Scientist: The target is NADPH-dependent 7-cyano-7-deazaguanine reductase: MSTAKLDDSTQRPLYGERIIKESKIICFENPNKKRIYEISIDLPEFTCKCPFSGYPDFAKLNIIYQPNLRVYELKSLKLYINNFRDIKISHEEVVNRIMDDLLSAGSPHWIHLNASFNPRGNVSMQLDIFSGQKKN

The starting design is a 79-residue minibinder: DRDPNTLMRLRVRLSDKAMLERFAQAIEDHRDEFERLVRKYDINEVELENDDNDEYYLIIYSYRRGGPMDFYLELAALQ

A model of the two together, with the target as the first chain:
């Protein structure tokens, strides 16, 4: 049973995949599990790239959530968000990706993600995603 | 993908009252096509609002995580 090292030199397609794999949202245990409370996080300098032009898209993100067992660790969240800077991705896709990763990492009782994108033409747009059930 | 626990809301801030009225008129003039688009994209609700500050909004709600942006673009094309 010998280990064969591969000859697959084409196995390096990797910027987006590597960035995504390496940028995880870390959580701490909620120190106040018996309390119902909200945490608000502002991420005012969100950047990704237009999937058609490759030019930067700018947005302001806001996250409000009721923690259950876990609370988002802010440095890891900021690093995770900054990794989108070089990713070509649509507005709907990126906001949904962030929500899925927030849900997977933190499993909050309830969460609201707001993204306010720069105006396009004579209109400006906001995307909101709400997930879960608010507790009393 | 439809998720009953997750609601997506697209808010489009319109530049003026005339733009709001053009959307309202397009929906009226193209009711059958509008209803087809609502079904195509599985849209839960569409609102046209003028708030207390004379800001004008088209608001689209869906339990599907993709599609509201494309619905908006097709709706806008009815004008």
């Amino acid at each position: 049973m010998s280990t064969a090292k591969l000859d697959d030199s084409t196995q390096r397609p990797l910027y987006g995949e590597r960035i995504i794999k390496e940028s995880k949202i870390i959580c701490f245990e909620n120190p106040n599990k018996k309390r119902i409370y909200e945490i608000s996080i502002d991420l005012p300098e969100f950047t990704c790239k237009c999937p058609f032009s490759g030019y930067p898209d700018f947005a302001k993100l806001n996250i409000i959530y009721q923690p259950n067992l876990r609370v988002y660790e802010l440095k890891s969240l900021k690093l995770y968000i900054n990794n989108f800077r070089d990713i070509k991705i649509s507005h709907e896709e990126v906001v949904n990706r962030i929500m899925d990763d927030l849900l997977s990492a933190g499993s909050p009782h309830w969460i609201h993600l707001n993204a306010s994108f720069n105006p396009r033409g004579n209109v400006s747009m906001q995307l909101d995603i709400f997930s879960g059930q608010k507790k009393n | 993908d439809r998720d009953p626990n997750t609601l997506m809301r697209l808010r489009v801030r319109l530049s003026d009252k005339a733009m709001l009225e053009r959307f309202a008129q397009a929906i009226e003039d193209h009711r059958d096509e509008f209803e087809r688009l609502v079904r195509k994209y599985d849209i839960n609700e569409v609102e046209l609002e003028n708030d207390d500050n004379d800001e004008y909004y088209l608001i689209i709600y869906s339990y599907r995580r993709g599609g509201p942006m494309d619905f908006y673009l097709e709706l806008a094309a009815l004008q």

Where do they meet?

Colleague: The binder's first strand pairs with the target's strand from S124 to S131. Nearby, binder R65, G67 and M69 reach the target's helical residues E92, N96 and D100. Every structure and binding outcome here comes from computation, with no experiment behind it.

Scientist: Each step alters the best binder so far, the template. Where does L7M+M8V land relative to the start?

Colleague: Below it, in the prediction. Both changes lie in the first strand. M7 keeps leucine's contacts with target F130. V8 still touches target L127 but trades E92 for I129, and binder R65 loses its hydrogen bonds to target N96. Valine's shorter reach may matter, though neither change is tested alone.

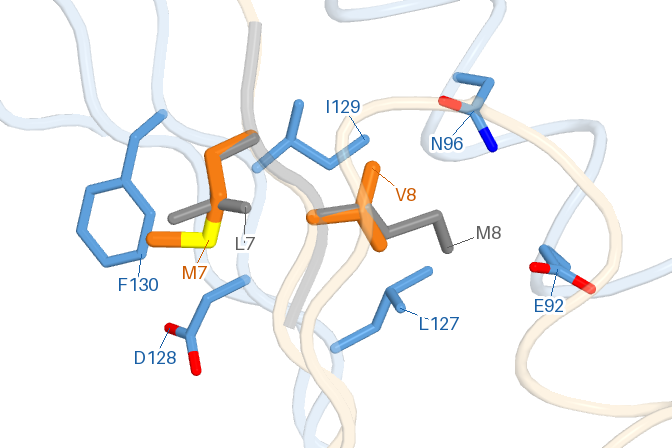
L7M+M8V near target E92, L127, I129 and F130, with old side chains gray, new ones orange and target residues blue. In every panel, a dashed line is a polar contact in that particular model; the text goes by what most predictions agree on, which may be fewer bonds.

Scientist: Tell me whether M19Y+M69R affects binding.

Colleague: It seems to: predicted binding weakens. Binder position 19, in the first helix, loses a faint touch on target V123. In the third helix, R69 keeps target E92 but loses M125, a greasy neighbor that probably suits methionine better than charged arginine.

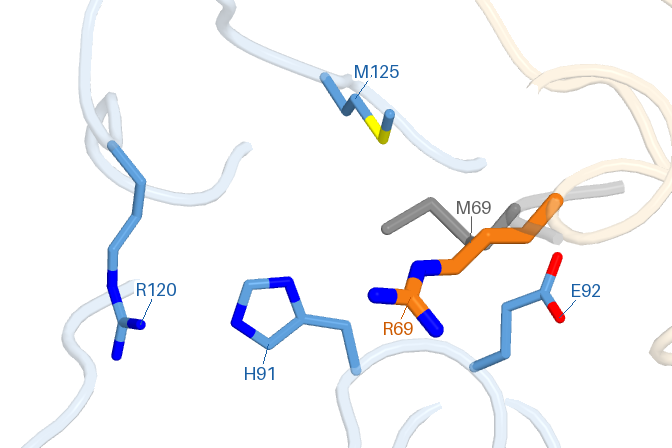
M69R with target H91, E92, R120 and M125.

Scientist: Describe the predicted binding consequence of L7K+R65K.

Colleague: Decline. K7 keeps its backbone bond to target F130 but no longer lies against it. In the binder's loop, K65 retains the salt bridge to target D100 while losing arginine's hydrogen bonds to N96. Either loss could contribute.

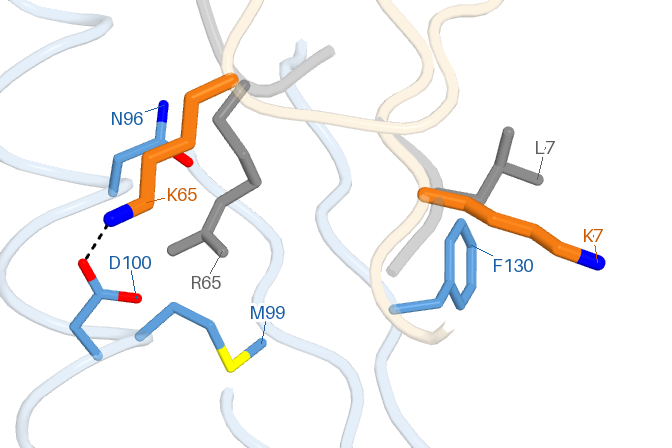
L7K+R65K with target N96, D100 and F130.

Scientist: Is R2Y+P68L likely to strengthen binding?

Colleague: Yes, it is predicted to, and this becomes the template. Binder loop position 2 has no stable target contact either way. In the third helix, P68 only grazes target E92, whereas L68 hydrogen-bonds to it through the backbone. Proline lacks a backbone NH, so supplying one plausibly helps, though the pair shares the credit.

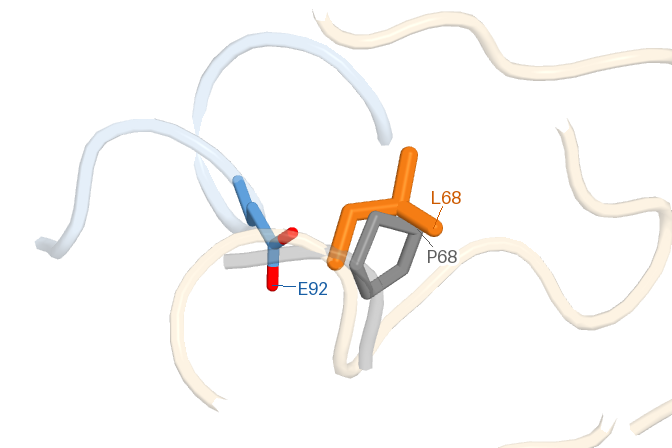
P68L beside target E92.

Scientist: What happens to predicted affinity with T6H+L68M?

Colleague: It holds steady, and the template stays. In the first strand, H6 exchanges threonine's contacts with target S131 for packing against M99 and I129, perhaps an even trade. M68 keeps the backbone bond to target E92.

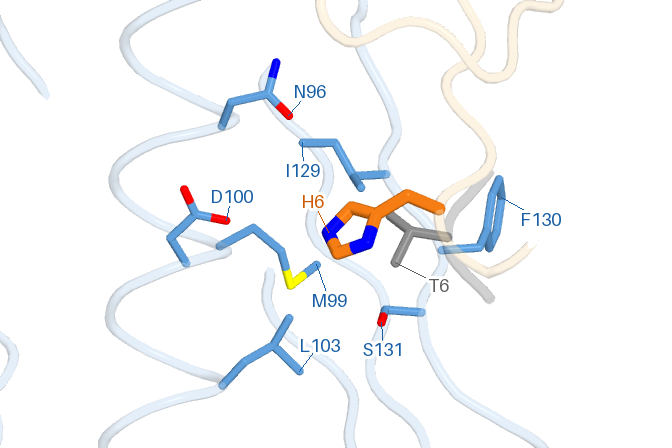
T6H among target M99, I129 and S131.

Scientist: If the template acquires T6S+G67Y, which way would binding move?

Colleague: Probably nowhere; the prediction is flat, so neither is kept. Serine preserves the hydroxyl and the hydrogen bond to target S131, though the packing goes. Binder loop position 67 bonds to target E92 through its backbone, which tyrosine also manages.

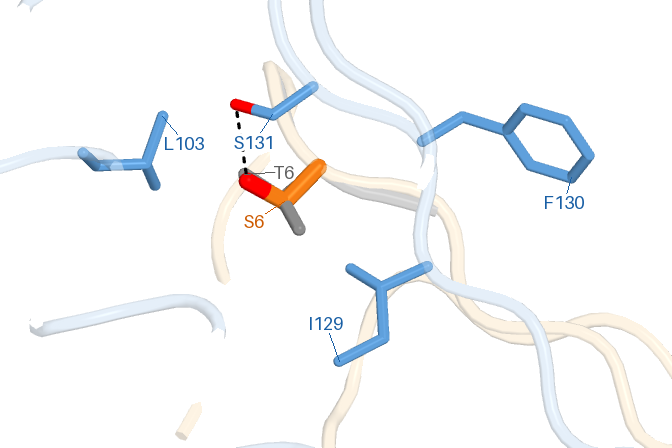
T6S near target I129, F130 and S131.

Scientist: Where does N5V+Y72M land relative to the template?

Colleague: Below it, as modelled. V5, in a loop, keeps the backbone bond to target G132. In the third helix, Y72 rests against target M125, which M72 hardly reaches, and binder V12 and M19 lose contact with target V123. The aromatic ring may help seat this hydrophobic patch.

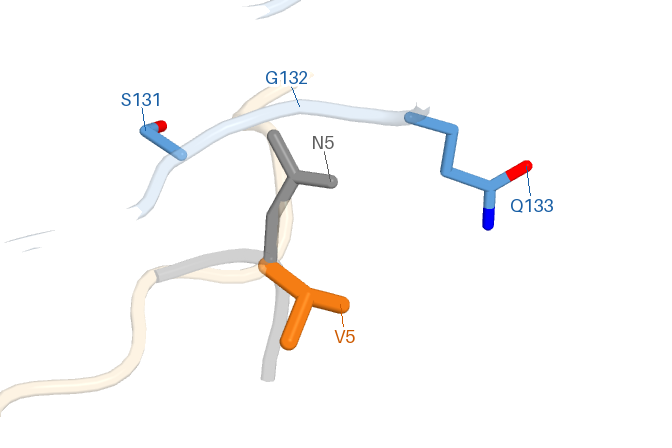
N5V beside target S131, G132 and Q133.

Scientist: Does R65L+L68R affect how the binder holds the target?

Colleague: It seems to: predicted binding weakens sharply. L65 still touches target N96 but cannot form the salt bridge to D100. R68 adds one to target E92, yet binder N5 and T6 lose their hold on target G132 and S131. The new charge pair apparently cannot make up for the losses.

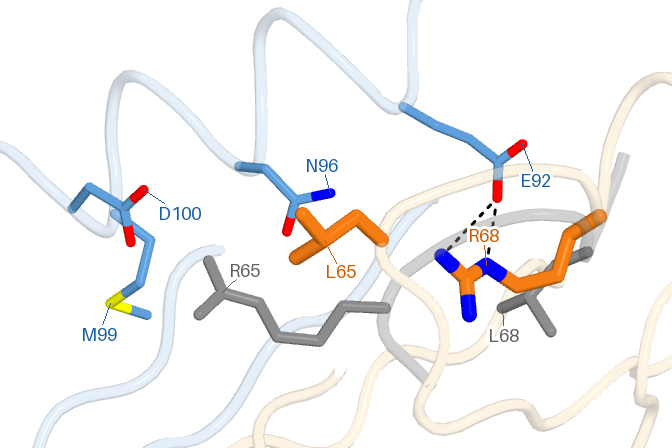
R65L+L68R with target E92, N96 and D100.

Scientist: Sum up the expected effect of L7I+L68Q briefly.

Colleague: Steep decline. Both positions keep their backbone bonds, and I7 even adds packing with target F130. Elsewhere, binder M8 loses target E92 and L127, and binder V12 loses target V123. These contacts do not readily explain so large a drop.

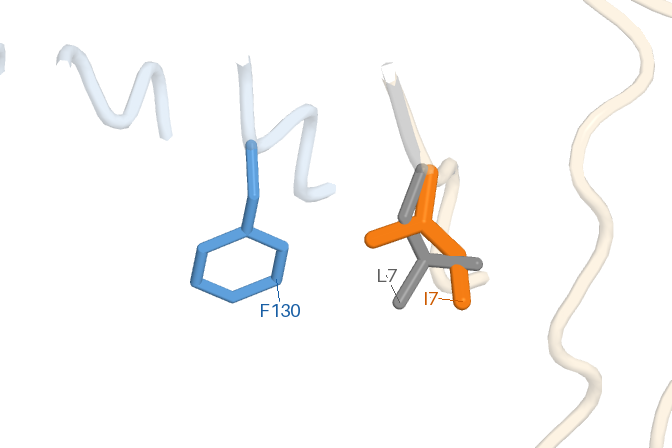
L7I beside target F130.

Scientist: Is R13Q+M19F likely to strengthen binding?

Colleague: No, it is predicted to be neutral, and the template stands. Q13, in the first strand, keeps the backbone pairing with target S124, which needs no particular side chain. F19 offers target V123 a hydrophobic surface, as methionine does in the template.

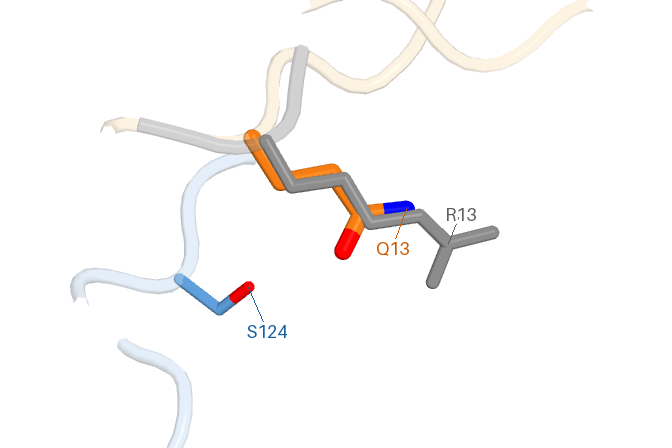
R13Q beside target S124.

Scientist: Describe the change in predicted affinity from R39K+R65K.

Colleague: It rises, and both changes join the template. Binder position 39, in the second helix, makes no lasting target contact. K65 keeps the salt bridge to target D100, plus packing and a backbone bond with N96, but loses arginine's other hydrogen bonds. The contacts leave the gain unexplained. Since R65K also appears in the weaker L7K+R65K, its partner change or the template evidently matters.

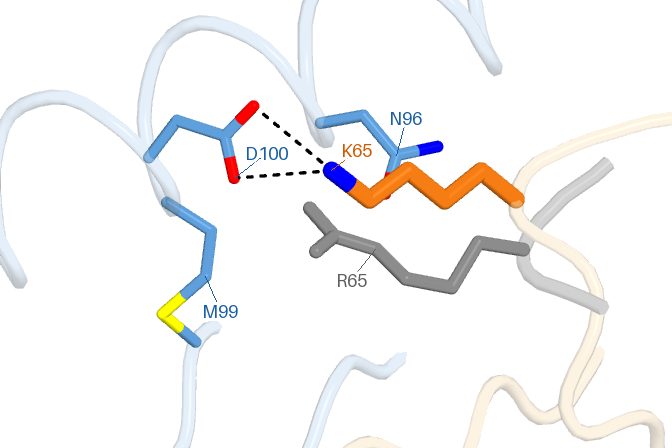
R65K with target N96, M99 and D100.

Scientist: Suppose the template acquires M8R+R13K. Which way would binding move?

Colleague: Upward, the prediction says, making this the new template. M8 lies against target N96 and I129; R8 keeps the I129 contact and hydrogen-bonds to N96. Arginine's long stem and polar tip may suit that mixed surface, though its effect is not isolated. K13 preserves the backbone pairing with target S124.

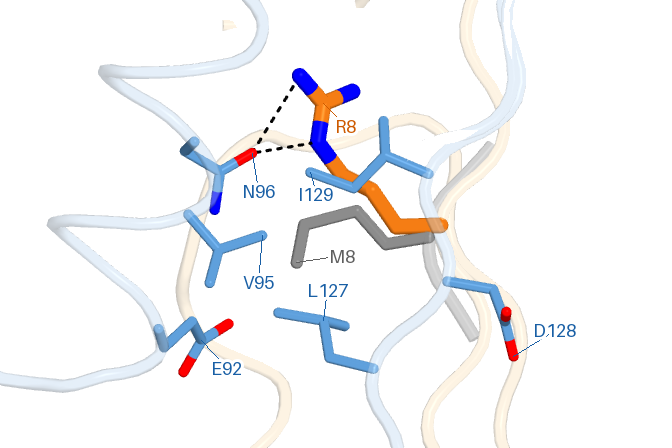
M8R among target E92, N96, L127 and I129.

Scientist: Where does N5E+L7Y land against that template?

Colleague: Below it in predicted binding. Both keep their backbone pairing, E5 adds a backbone bond to target S131, and Y7 adds packing against target F130. The contacts offer no clear reason for the decline.

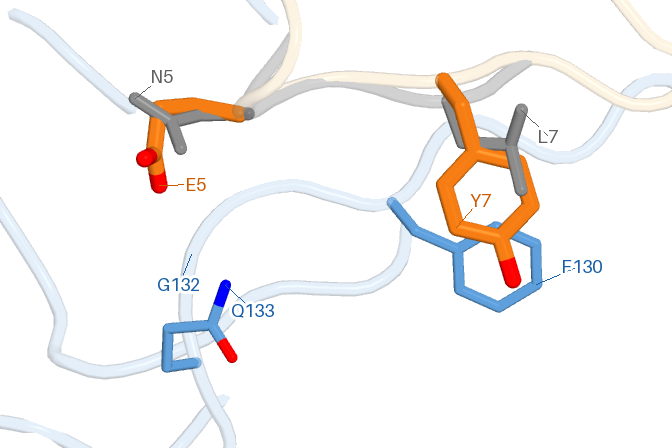
N5E+L7Y near target F130, G132 and Q133.

Scientist: Tell me whether N50R+Q79L affects binding.

Colleague: It doesn't appear to in the prediction, so the template is unchanged. Binder position 50 lies in the second strand and 79 at the chain's end. Neither engages the target before or after, which fits a neutral result.

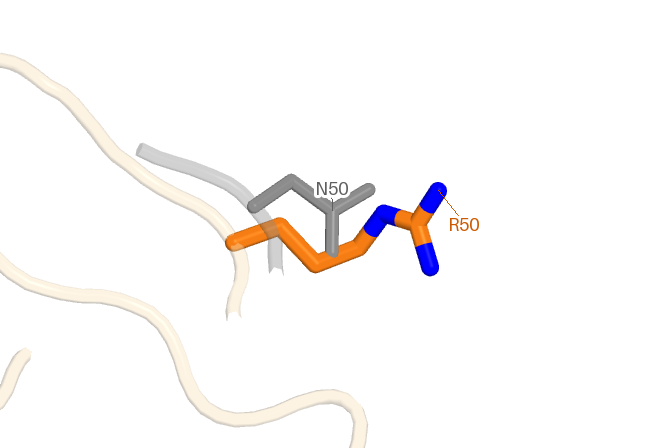
N50R, with no target residue close enough to draw.

Scientist: Give me a verdict on the predicted effect of R11Y+V12T.

Colleague: Decline. In the first strand, Y11 keeps the backbone bond to target Q126 and adds packing there, while T12 touches target M125 as valine does. Threonine may be too polar for that spot, or removing a positive charge near target D128 may cost something.

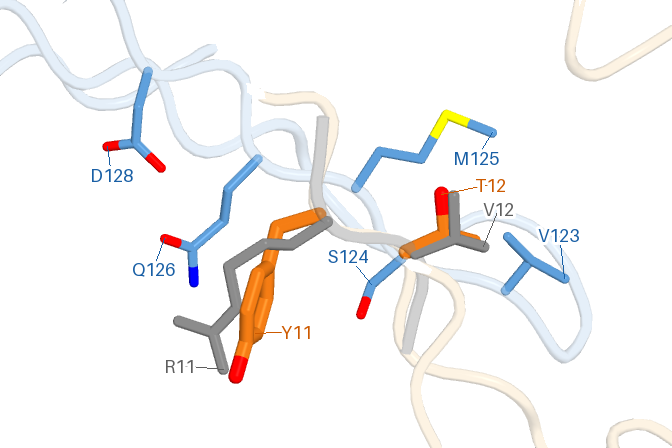
R11Y+V12T with target V123, M125, Q126 and D128.

Scientist: Which design ranks best overall?

Colleague: The one carrying R2Y+M8R+R13K+R39K+R65K+P68L. It is predicted to bind far better than the start, with a confidently modelled interface. Its sequence is: DYDPNTLRRLRVKLSDKAMLERFAQAIEDHRDEFERLVKKYDINEVELENDDNDEYYLIIYSYRKGGLMDFYLELAALQ

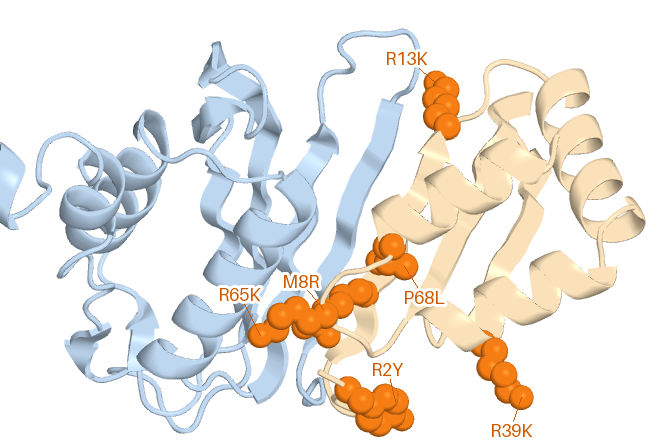
The whole final complex, target pale blue and binder pale orange, with side chains that differ from the start as orange spheres.

Scientist: What does this target want from a binder?

Colleague: The predictions favor backbone pairing from binder positions 5, 7, 9, 11 and 13 to target G132, F130, D128, Q126 and S124. Side-chain preferences are inferences, since the changes come in pairs. Along that stretch, the best design has a hydroxyl at 6 for target S131, though histidine is tolerated, leucine at 7, arginine at 8 for target N96 and I129, and arginine at 9 for target D128. Binder L10, V12, M69 and Y72 give target M125 hydrophobic cover.

On the helical side, the predictions favor a positive residue at binder 65 for target D100, and backbone bonds from binder 67 to 69 to target E92, with leucine or methionine at 68.

They argue against designs that replace L7, put polar side chains at 12 or 69, lose the ring at 72 or remove the charge at 65. Arginine and glutamine at 68 also deserve caution: each appears in a design with a large predicted drop, even though the backbone bond to target E92 survives.